Q: The target is a bacterial response regulatory domain-containing protein, with this sequence: MNMASVLIADDDSGFLVSLSIALRREGYEVWAAENSEEALNLLDAHSFDFMMIDIRLGPLLGVELAEWALLRKPQLPVIFMSAYPYGELEGRMRRVTPLPVLEKPFDVGQVNTVMTNPVESRH

The starting binder is: MSVLERLKAEYEALEREKAELRAEMERSGGAAAGEYAHVLEMLDYLSRIIQRLEEDEERRRRRRAA

Computed backbone of the complex, before any changes:
Amino acid sequence: MNMASVLIADDDSGFLVSLSIALRREGYEVWAAENSEEALNLLDAHSFDFMMIDIRLGPLLGVELAEWALLRKPQLPVIFMSAYPYGELEGRMRRVTPLPVLEKPFDVGQVNTVMTNPVESRH
Amino acid sequence: MSVLERLKAEYEALEREKAELRAEMERSGGAAAGEYAHVLEMLDYLSRIIQRLEEDEERRRRRRAA
Repeated sequence: MNMASVLIADDDSGFLVSLSIALRREGYEVWAAENSEEALNLLDAHSFDFMMIDIRLGPLLGVELAEWALLRKPQLPVIFMSAYPYGELEGRMRRVTPLPVLEKPFDVGQVNTVMTNPVESRH
Repeated sequence: MSVLERLKAEYEALEREKAELRAEMERSGGAAAGEYAHVLEMLDYLSRIIQRLEEDEERRRRRRAA
């Protein structure tokens, strides 16, 4: 059952292509958005098993896209991706998701680990 | 259509839903209260995002004019 569907949102086109290829190789069905408008359109048109969102997405911030998505679909897992430390946004991101932030560059195997052994298994 | 225009359209759709749920609550003695409260939460959040995006657009226009 490696046909989990993921929406990935990142305005770095090259990274988005590379990540899509890597995730598809791992068995994910991947939908890619280069900006918040595309991400919103995909969320309206499709159901996803989880999202991966770059925190520097625009014109909506990545955290705003996630917050809006969760108001509509509270059970949707969200993983933030970041190339930068964003201390101001850390509290807000933690309120959105218990899942770890994936620091770029990251190994795609970390996605498998997060999605197969979620934080809720911790005591 | 821009993200701002899209979110404004969503805001207006939720305002209509709010009105419908308010009427349903009055007919049913409160049966739609949870749904109504959730729509209020979404409207509140959208208004904040819309305001931020409008402020961002205004700042960009001023910077380009300078």

A: Every structure and outcome discussed here is a computed prediction, and none has been checked by experiment.

Q: Round 1 makes the binder substitutions R6L and L46V. How do they fare?

A: The pair is inferior to the start by the score. In the binder's first helix, R6 forms a salt bridge with target D44 and both touches target L40 and hydrogen-bonds to its backbone. L46, in the second helix, rests against target W68. The variant has no reliable placement. Leucine cannot make arginine's polar bonds and valine shortens the reach at 46, so either could be responsible.

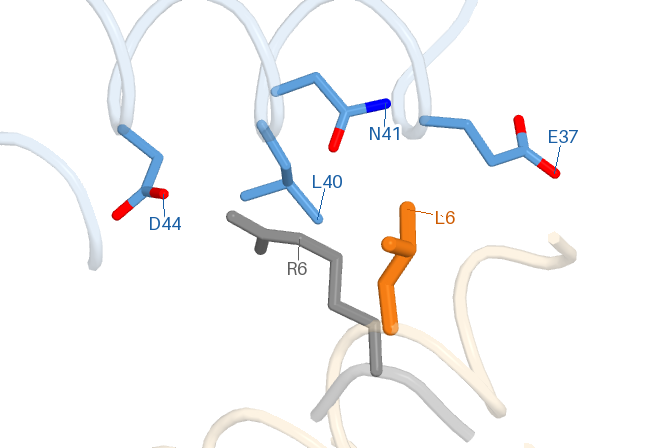
R6L is shown near target E37, L40, N41 and D44, with the old side chain gray, the new one orange and target residues blue. Only one of the repeated predictions is pictured each time, with dashes for its possible hydrogen bonds; only those that persist from model to model count as bonds in the text.

Q: What does L46Y do in round 2?

A: It is about level by the score, so the start remains the running best. Tyrosine trades leucine's packing against target W68 for hydrogen bonds to target W68 and R72. Binder V3 gains contact with target L40, while binder H38 loses its hold on target L71. These gains and losses may cancel.

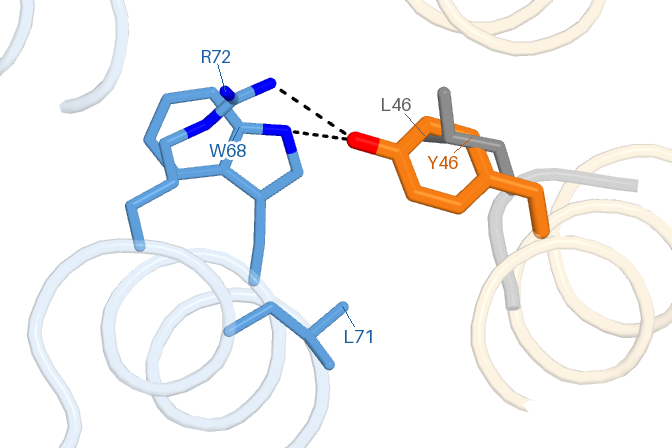
L46Y is shown with target W68, L71 and R72.

Q: And R52Y with L53I in round 3?

A: By the score, they are far inferior. Late in the second helix, R52 forms a salt bridge with target E64 and a hydrogen bond to the backbone of target P59, a loop residue that binder L53 leans on. Losing the charge and reshaping its neighbor could both matter, but the variant's position is uncertain.

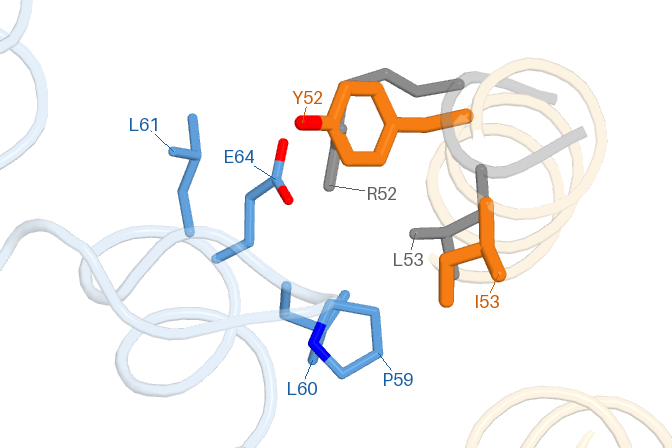
R52Y and L53I appear beside target P59, L60, L61 and E64.

Q: Round 4 tries L53Y alone. What happens?

A: It is far inferior by the score, with no dependable binding arrangement. Leucine offers target P59 a compact nonpolar surface, and a longer, rigid tyrosine may not fit beside that loop.

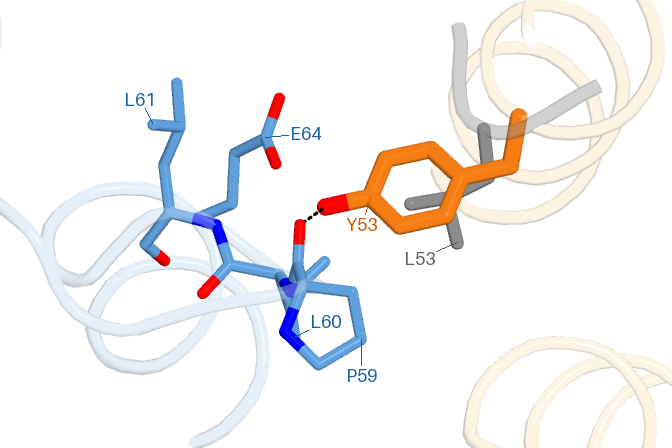
L53Y is drawn with target P59, L60, L61 and E64.

Q: What about I49K, R52K and L53F in round 5?

A: The score rates the trio far inferior. In the second helix, I49 only grazes target L60 and E64, close to where binder R52 and L53 hold the loop. Lysine keeps the charge at 52 but lacks arginine's spread of hydrogen-bond donors. With three substitutions and no clear pose, the cause stays open.

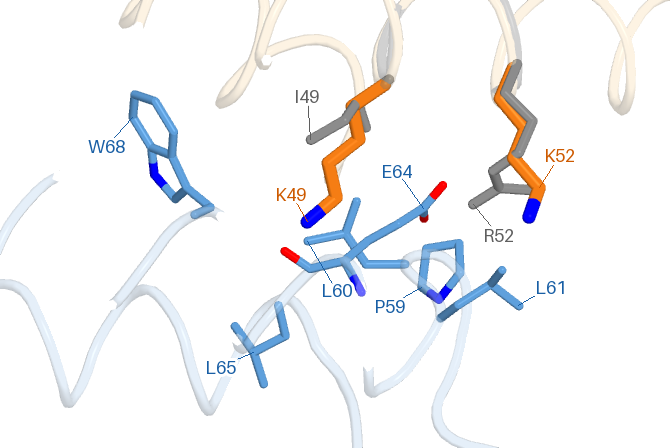
R52K and I49K are overlaid on the earlier pose near target P59, L60 and E64.

Q: How does R52Y do by itself in round 6?

A: It is far inferior by the score, and the binder cannot be placed with confidence. This substitution is therefore damaging even without L53I. The likely reason is that neutral tyrosine cannot reproduce arginine's link between target E64 and the P59 backbone.

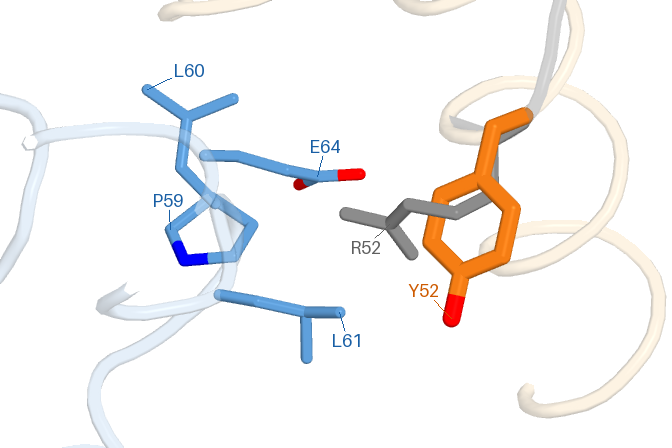
R52Y is overlaid on the earlier pose beside target P59, L60, L61 and E64.

Q: Round 7 brings M42Y. What is the result?

A: The design is far inferior by the score. M42, in the second helix, lies against target W68. Flexible methionine can mold itself to that ring in a way tyrosine perhaps cannot, although no trustworthy pose shows the new contacts.

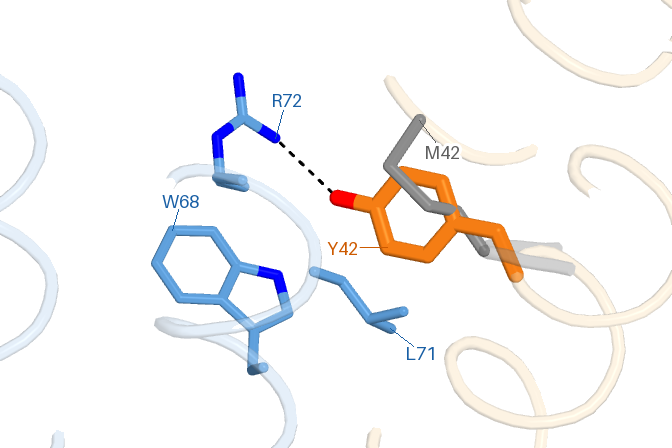
M42Y appears with target W68, L71 and R72.

Q: And L14W in round 8?

A: By the score, it is far inferior. L14, in the first helix, just brushes target W68. The variant's placement is unresolved, and tryptophan may simply be too bulky for this edge of the interface.

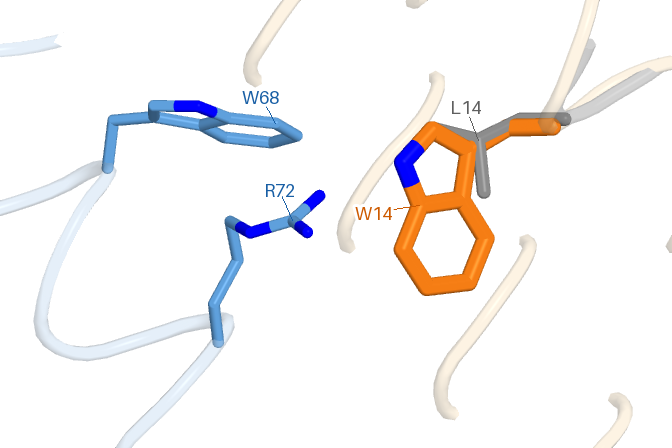
L14W is laid onto the earlier pose near target W68 and R72.

Q: Round 9 combines Y45N and R52H. How does that compare?

A: It comes out far inferior by the score, without a reliable pose. Midway along the second helix, Y45 hydrogen-bonds to target E67 and lies across target E67, W68 and L71. Asparagine offers much less surface, while histidine at 52 is short and mostly uncharged, a poor partner for target E64. Either loss could account for the result.

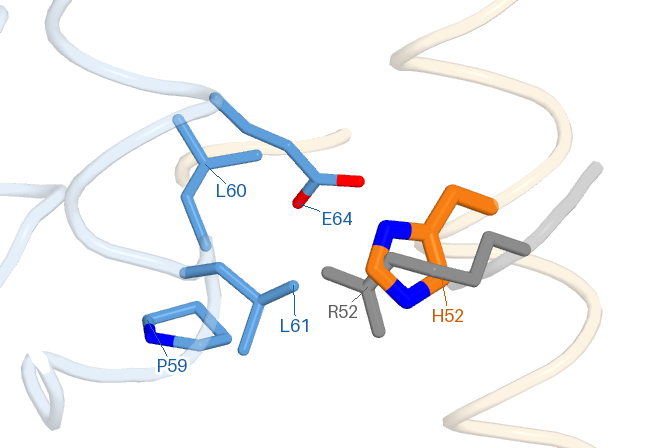
R52H is shown with target P59, L60, L61 and E64.

Q: What comes of M42V in round 10?

A: Valine is inferior by the score, and its contacts are uncertain. Short and branched, it may fail to reach target W68 as methionine does. Since the larger tyrosine also loses, shape seems to matter here.

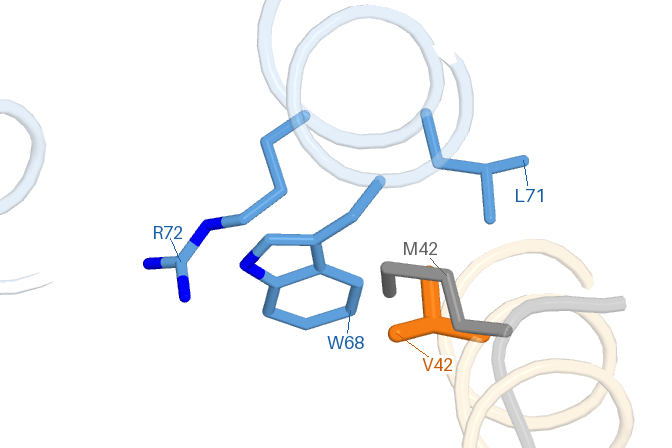
M42V is drawn beside target W68, L71 and R72.

Q: And R6L with I49Y in round 11?

A: Together they are far inferior by the score. Leucine gives up the salt bridge to target D44, and tyrosine adds bulk where isoleucine skims target L60 and E64. No convincing pose emerges, and the two effects cannot be separated.

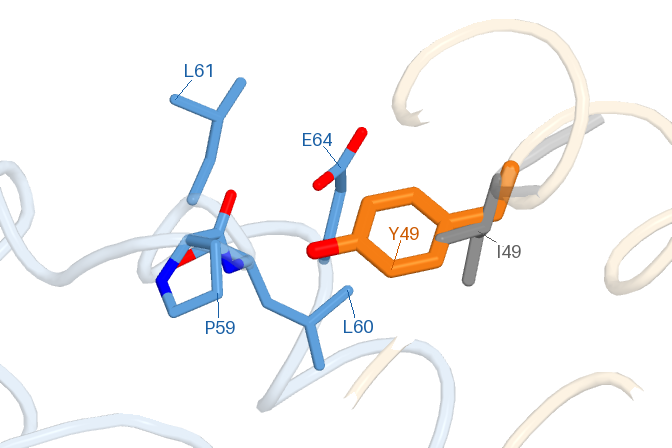
I49Y is laid onto the earlier pose near target P59, L60, L61 and E64.

Q: Round 12 tries R6H. How does it fare?

A: R6H is superior by the score and becomes part of the running best. Histidine gives up the salt bridge and the bond to the target L40 backbone, but still touches L40, now meets target N41, and hydrogen-bonds to target N41 and D44. The backbones of binder M1 and S2 gain hydrogen bonds to target E37, and binder V3 reaches target S36. A compact polar ring may let this end of the helix settle closer.

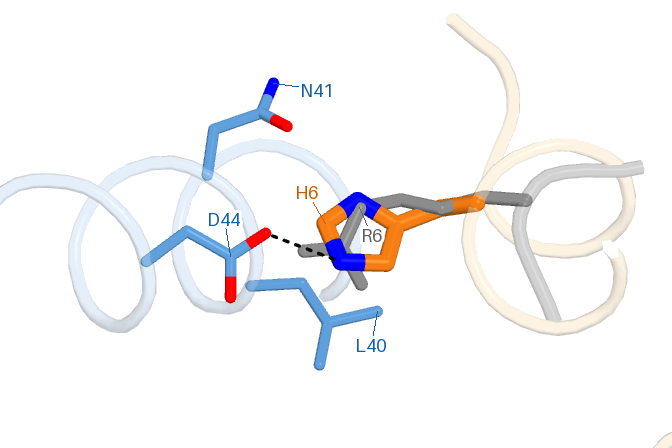
R6H is shown with target L40, N41 and D44.

Q: What do G34R and M42I do in round 13?

A: They are far inferior by the score to the new running best. G34, in the second helix, has no consistent target contact, whereas M42 now nestles against target W68, L71 and R72. Branched isoleucine may fit poorly there, but the pose is uncertain and the added arginine could contribute.

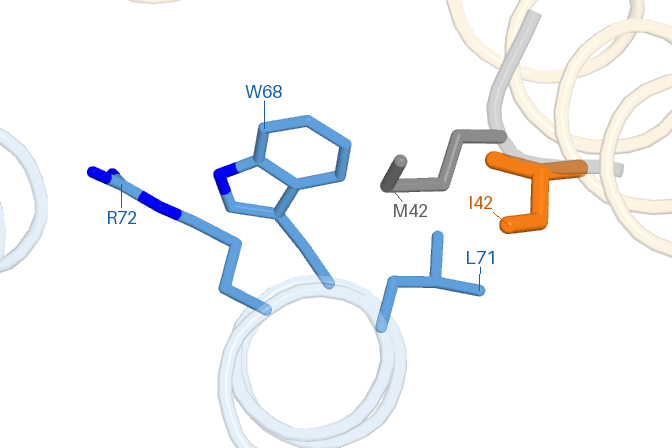
M42I appears beside target W68, L71 and R72.

Q: Round 14 makes M42F, Y45F and L53Y. What follows?

A: The score marks this set far inferior, and it has no dependable pose. Y45F removes the hydroxyl that bonds to target E67 and the E64 backbone, while M42F puts a rigid ring by target W68. L53Y, by target P59, is already damaging alone in round 4, so the result says little about the other two.

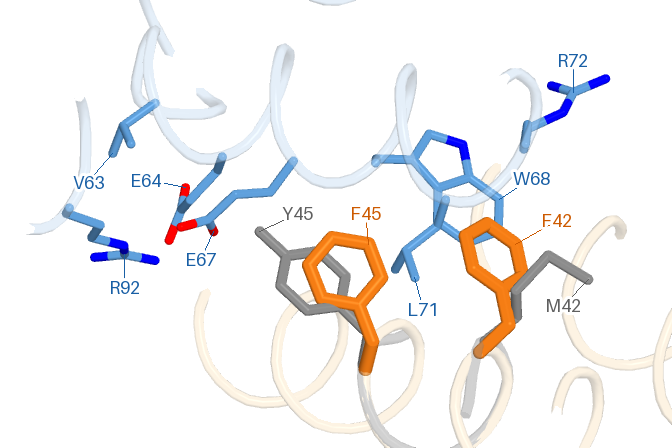
Y45F and M42F are overlaid on the earlier pose near target E64, E67, W68, L71 and R72.

Q: How about E10S, L46Q and I49V in round 15?

A: This variant is far inferior by the score. E10, in the first helix, and L46 both press against target W68, while I49 meets target E64. Small serine and polar glutamine might leave the tryptophan poorly covered, though the new contacts cannot be read reliably.

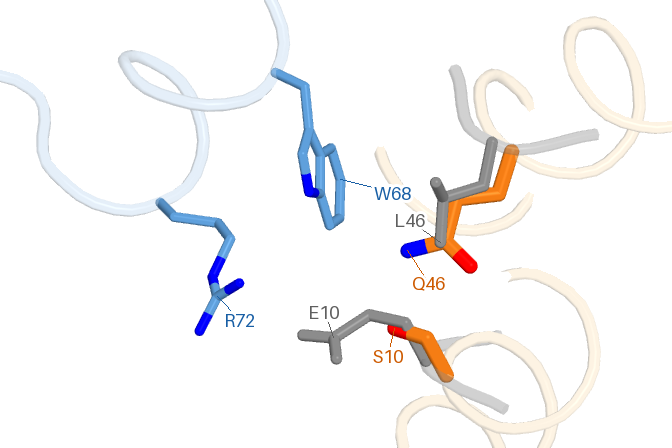
E10S and L46Q are overlaid on the earlier pose beside target W68 and R72.

Q: And E10D, M25L and I49V in round 16?

A: These are superior by the score, and all three join R6H in the running best. D10 still touches target W68 and still sits near the like charge of target D44. V49 keeps the contact with target E64, and position 25, in the first helix, has no steady target contact before or after. Binder V3 loses its contact with target L40. The contacts do not explain the gain.

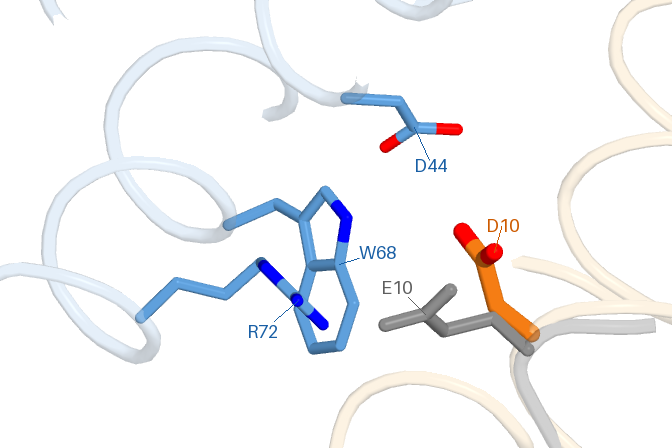
E10D is shown with target D44, W68 and R72.

Q: Round 17 introduces L7Q, E41K and L46Y. How do they compare?

A: By the score they are far inferior, with no secure placement. L7, in the first helix, lies against target L40, and E41 and L46, in the second, meet target L71 and W68 respectively. L46Y is about neutral in round 2, which casts suspicion on the added polarity at 7 or the charge reversal at 41, though the background has since changed.

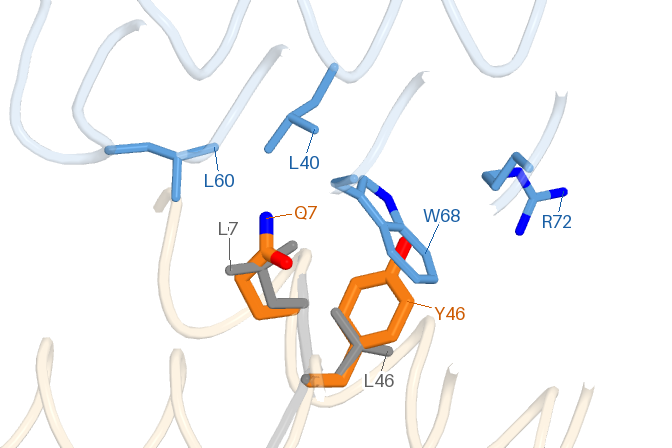
L7Q and L46Y are laid onto the earlier pose near target L40, L60, W68 and R72.

Q: What about L7Q, L14M and E41L in round 18?

A: The combination is far inferior by the score, and its pose is uncertain. It alters side chains that touch target L40 and L71 and graze target W68. L7Q recurs from round 17, suggesting that target L40 prefers a nonpolar partner, but it is never tested alone.

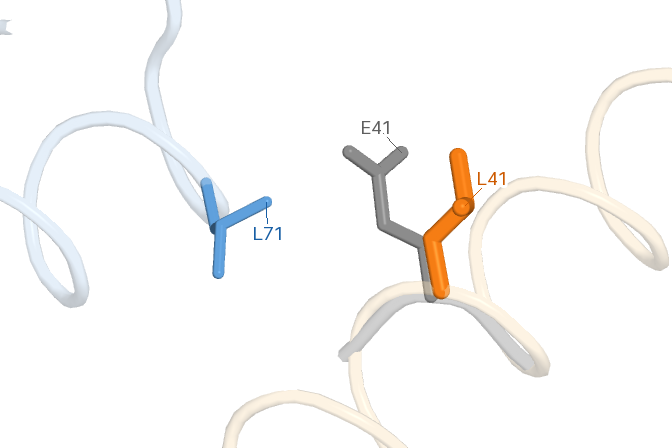
E41L is laid onto the earlier pose beside target L71.

Q: Round 19 pairs S2P with Y45F. What is the outcome?

A: The pair is superior by the score and is carried forward. At the start of the first helix, P2 rests against target E37, replacing serine's backbone hydrogen bond. F45 loses the hydrogen bonds to target E64 and E67 but packs against both, along with target W68 and L71. Binder M1 gains contact with target P59, and binder H6 now touches and hydrogen-bonds to target E37. Proline often suits a helix's first turn, and the hydroxyl at 45 seems dispensable, but neither substitution can be credited alone.

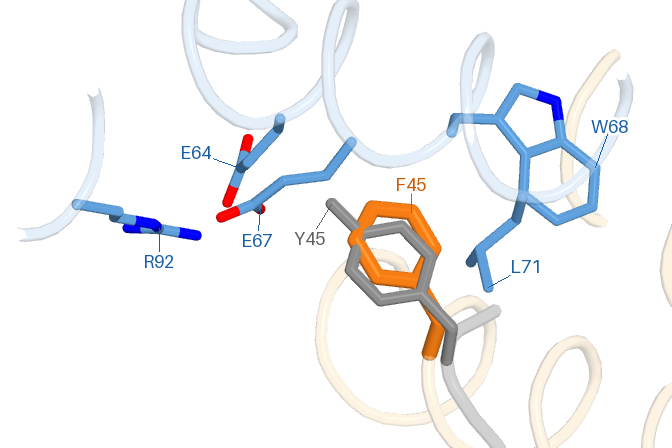
Y45F is drawn with target E64, E67, W68 and L71.

Q: Which design is best overall?

A: The round 19 design, carrying S2P, R6H, E10D, M25L, Y45F and I49V, is far superior to the start by the score and has a confidently predicted interface. Its sequence is: MPVLEHLKADYEALEREKAELRAELERSGGAAAGEYAHVLEMLDFLSRVIQRLEEDEERRRRRRAA

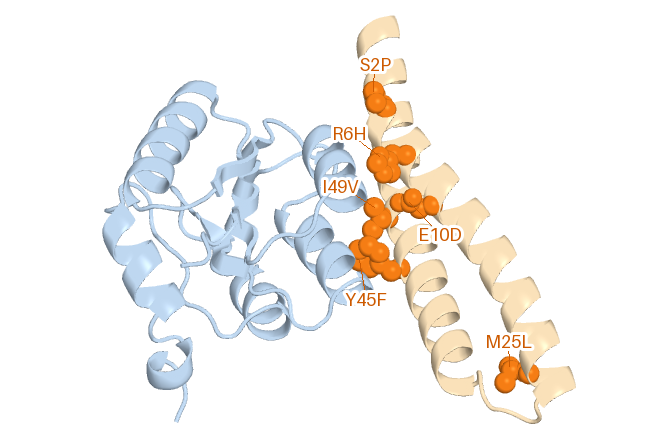
The whole final complex shows the target in pale blue and the binder in pale orange, with side chains that differ from the start as orange spheres.

Q: What does this target want from a binder?

A: The predictions favor nonpolar cover for target W68 and L71, built from an aromatic ring at binder 45, flexible methionine at 42 and leucine at 46, where tyrosine is also tolerated. Binder D10, H38 and E41 border this patch.

At the target's P59 loop, they favor binder R52, which bonds to the backbone and pairs with target E64, alongside modest aliphatic side chains at binder 3, 49 and 53. Facing target E37, L40, N41 and D44, they favor a compact hydrogen-bonding histidine at binder 6, probably with a nonpolar residue at 7.

They argue most directly against tyrosine at binder 42, 52 or 53, valine at 42 and tryptophan at 14. Leucine at 6, glutamine at 7 and asparagine at 45 also look unfavorable, though that evidence comes only from combined substitutions.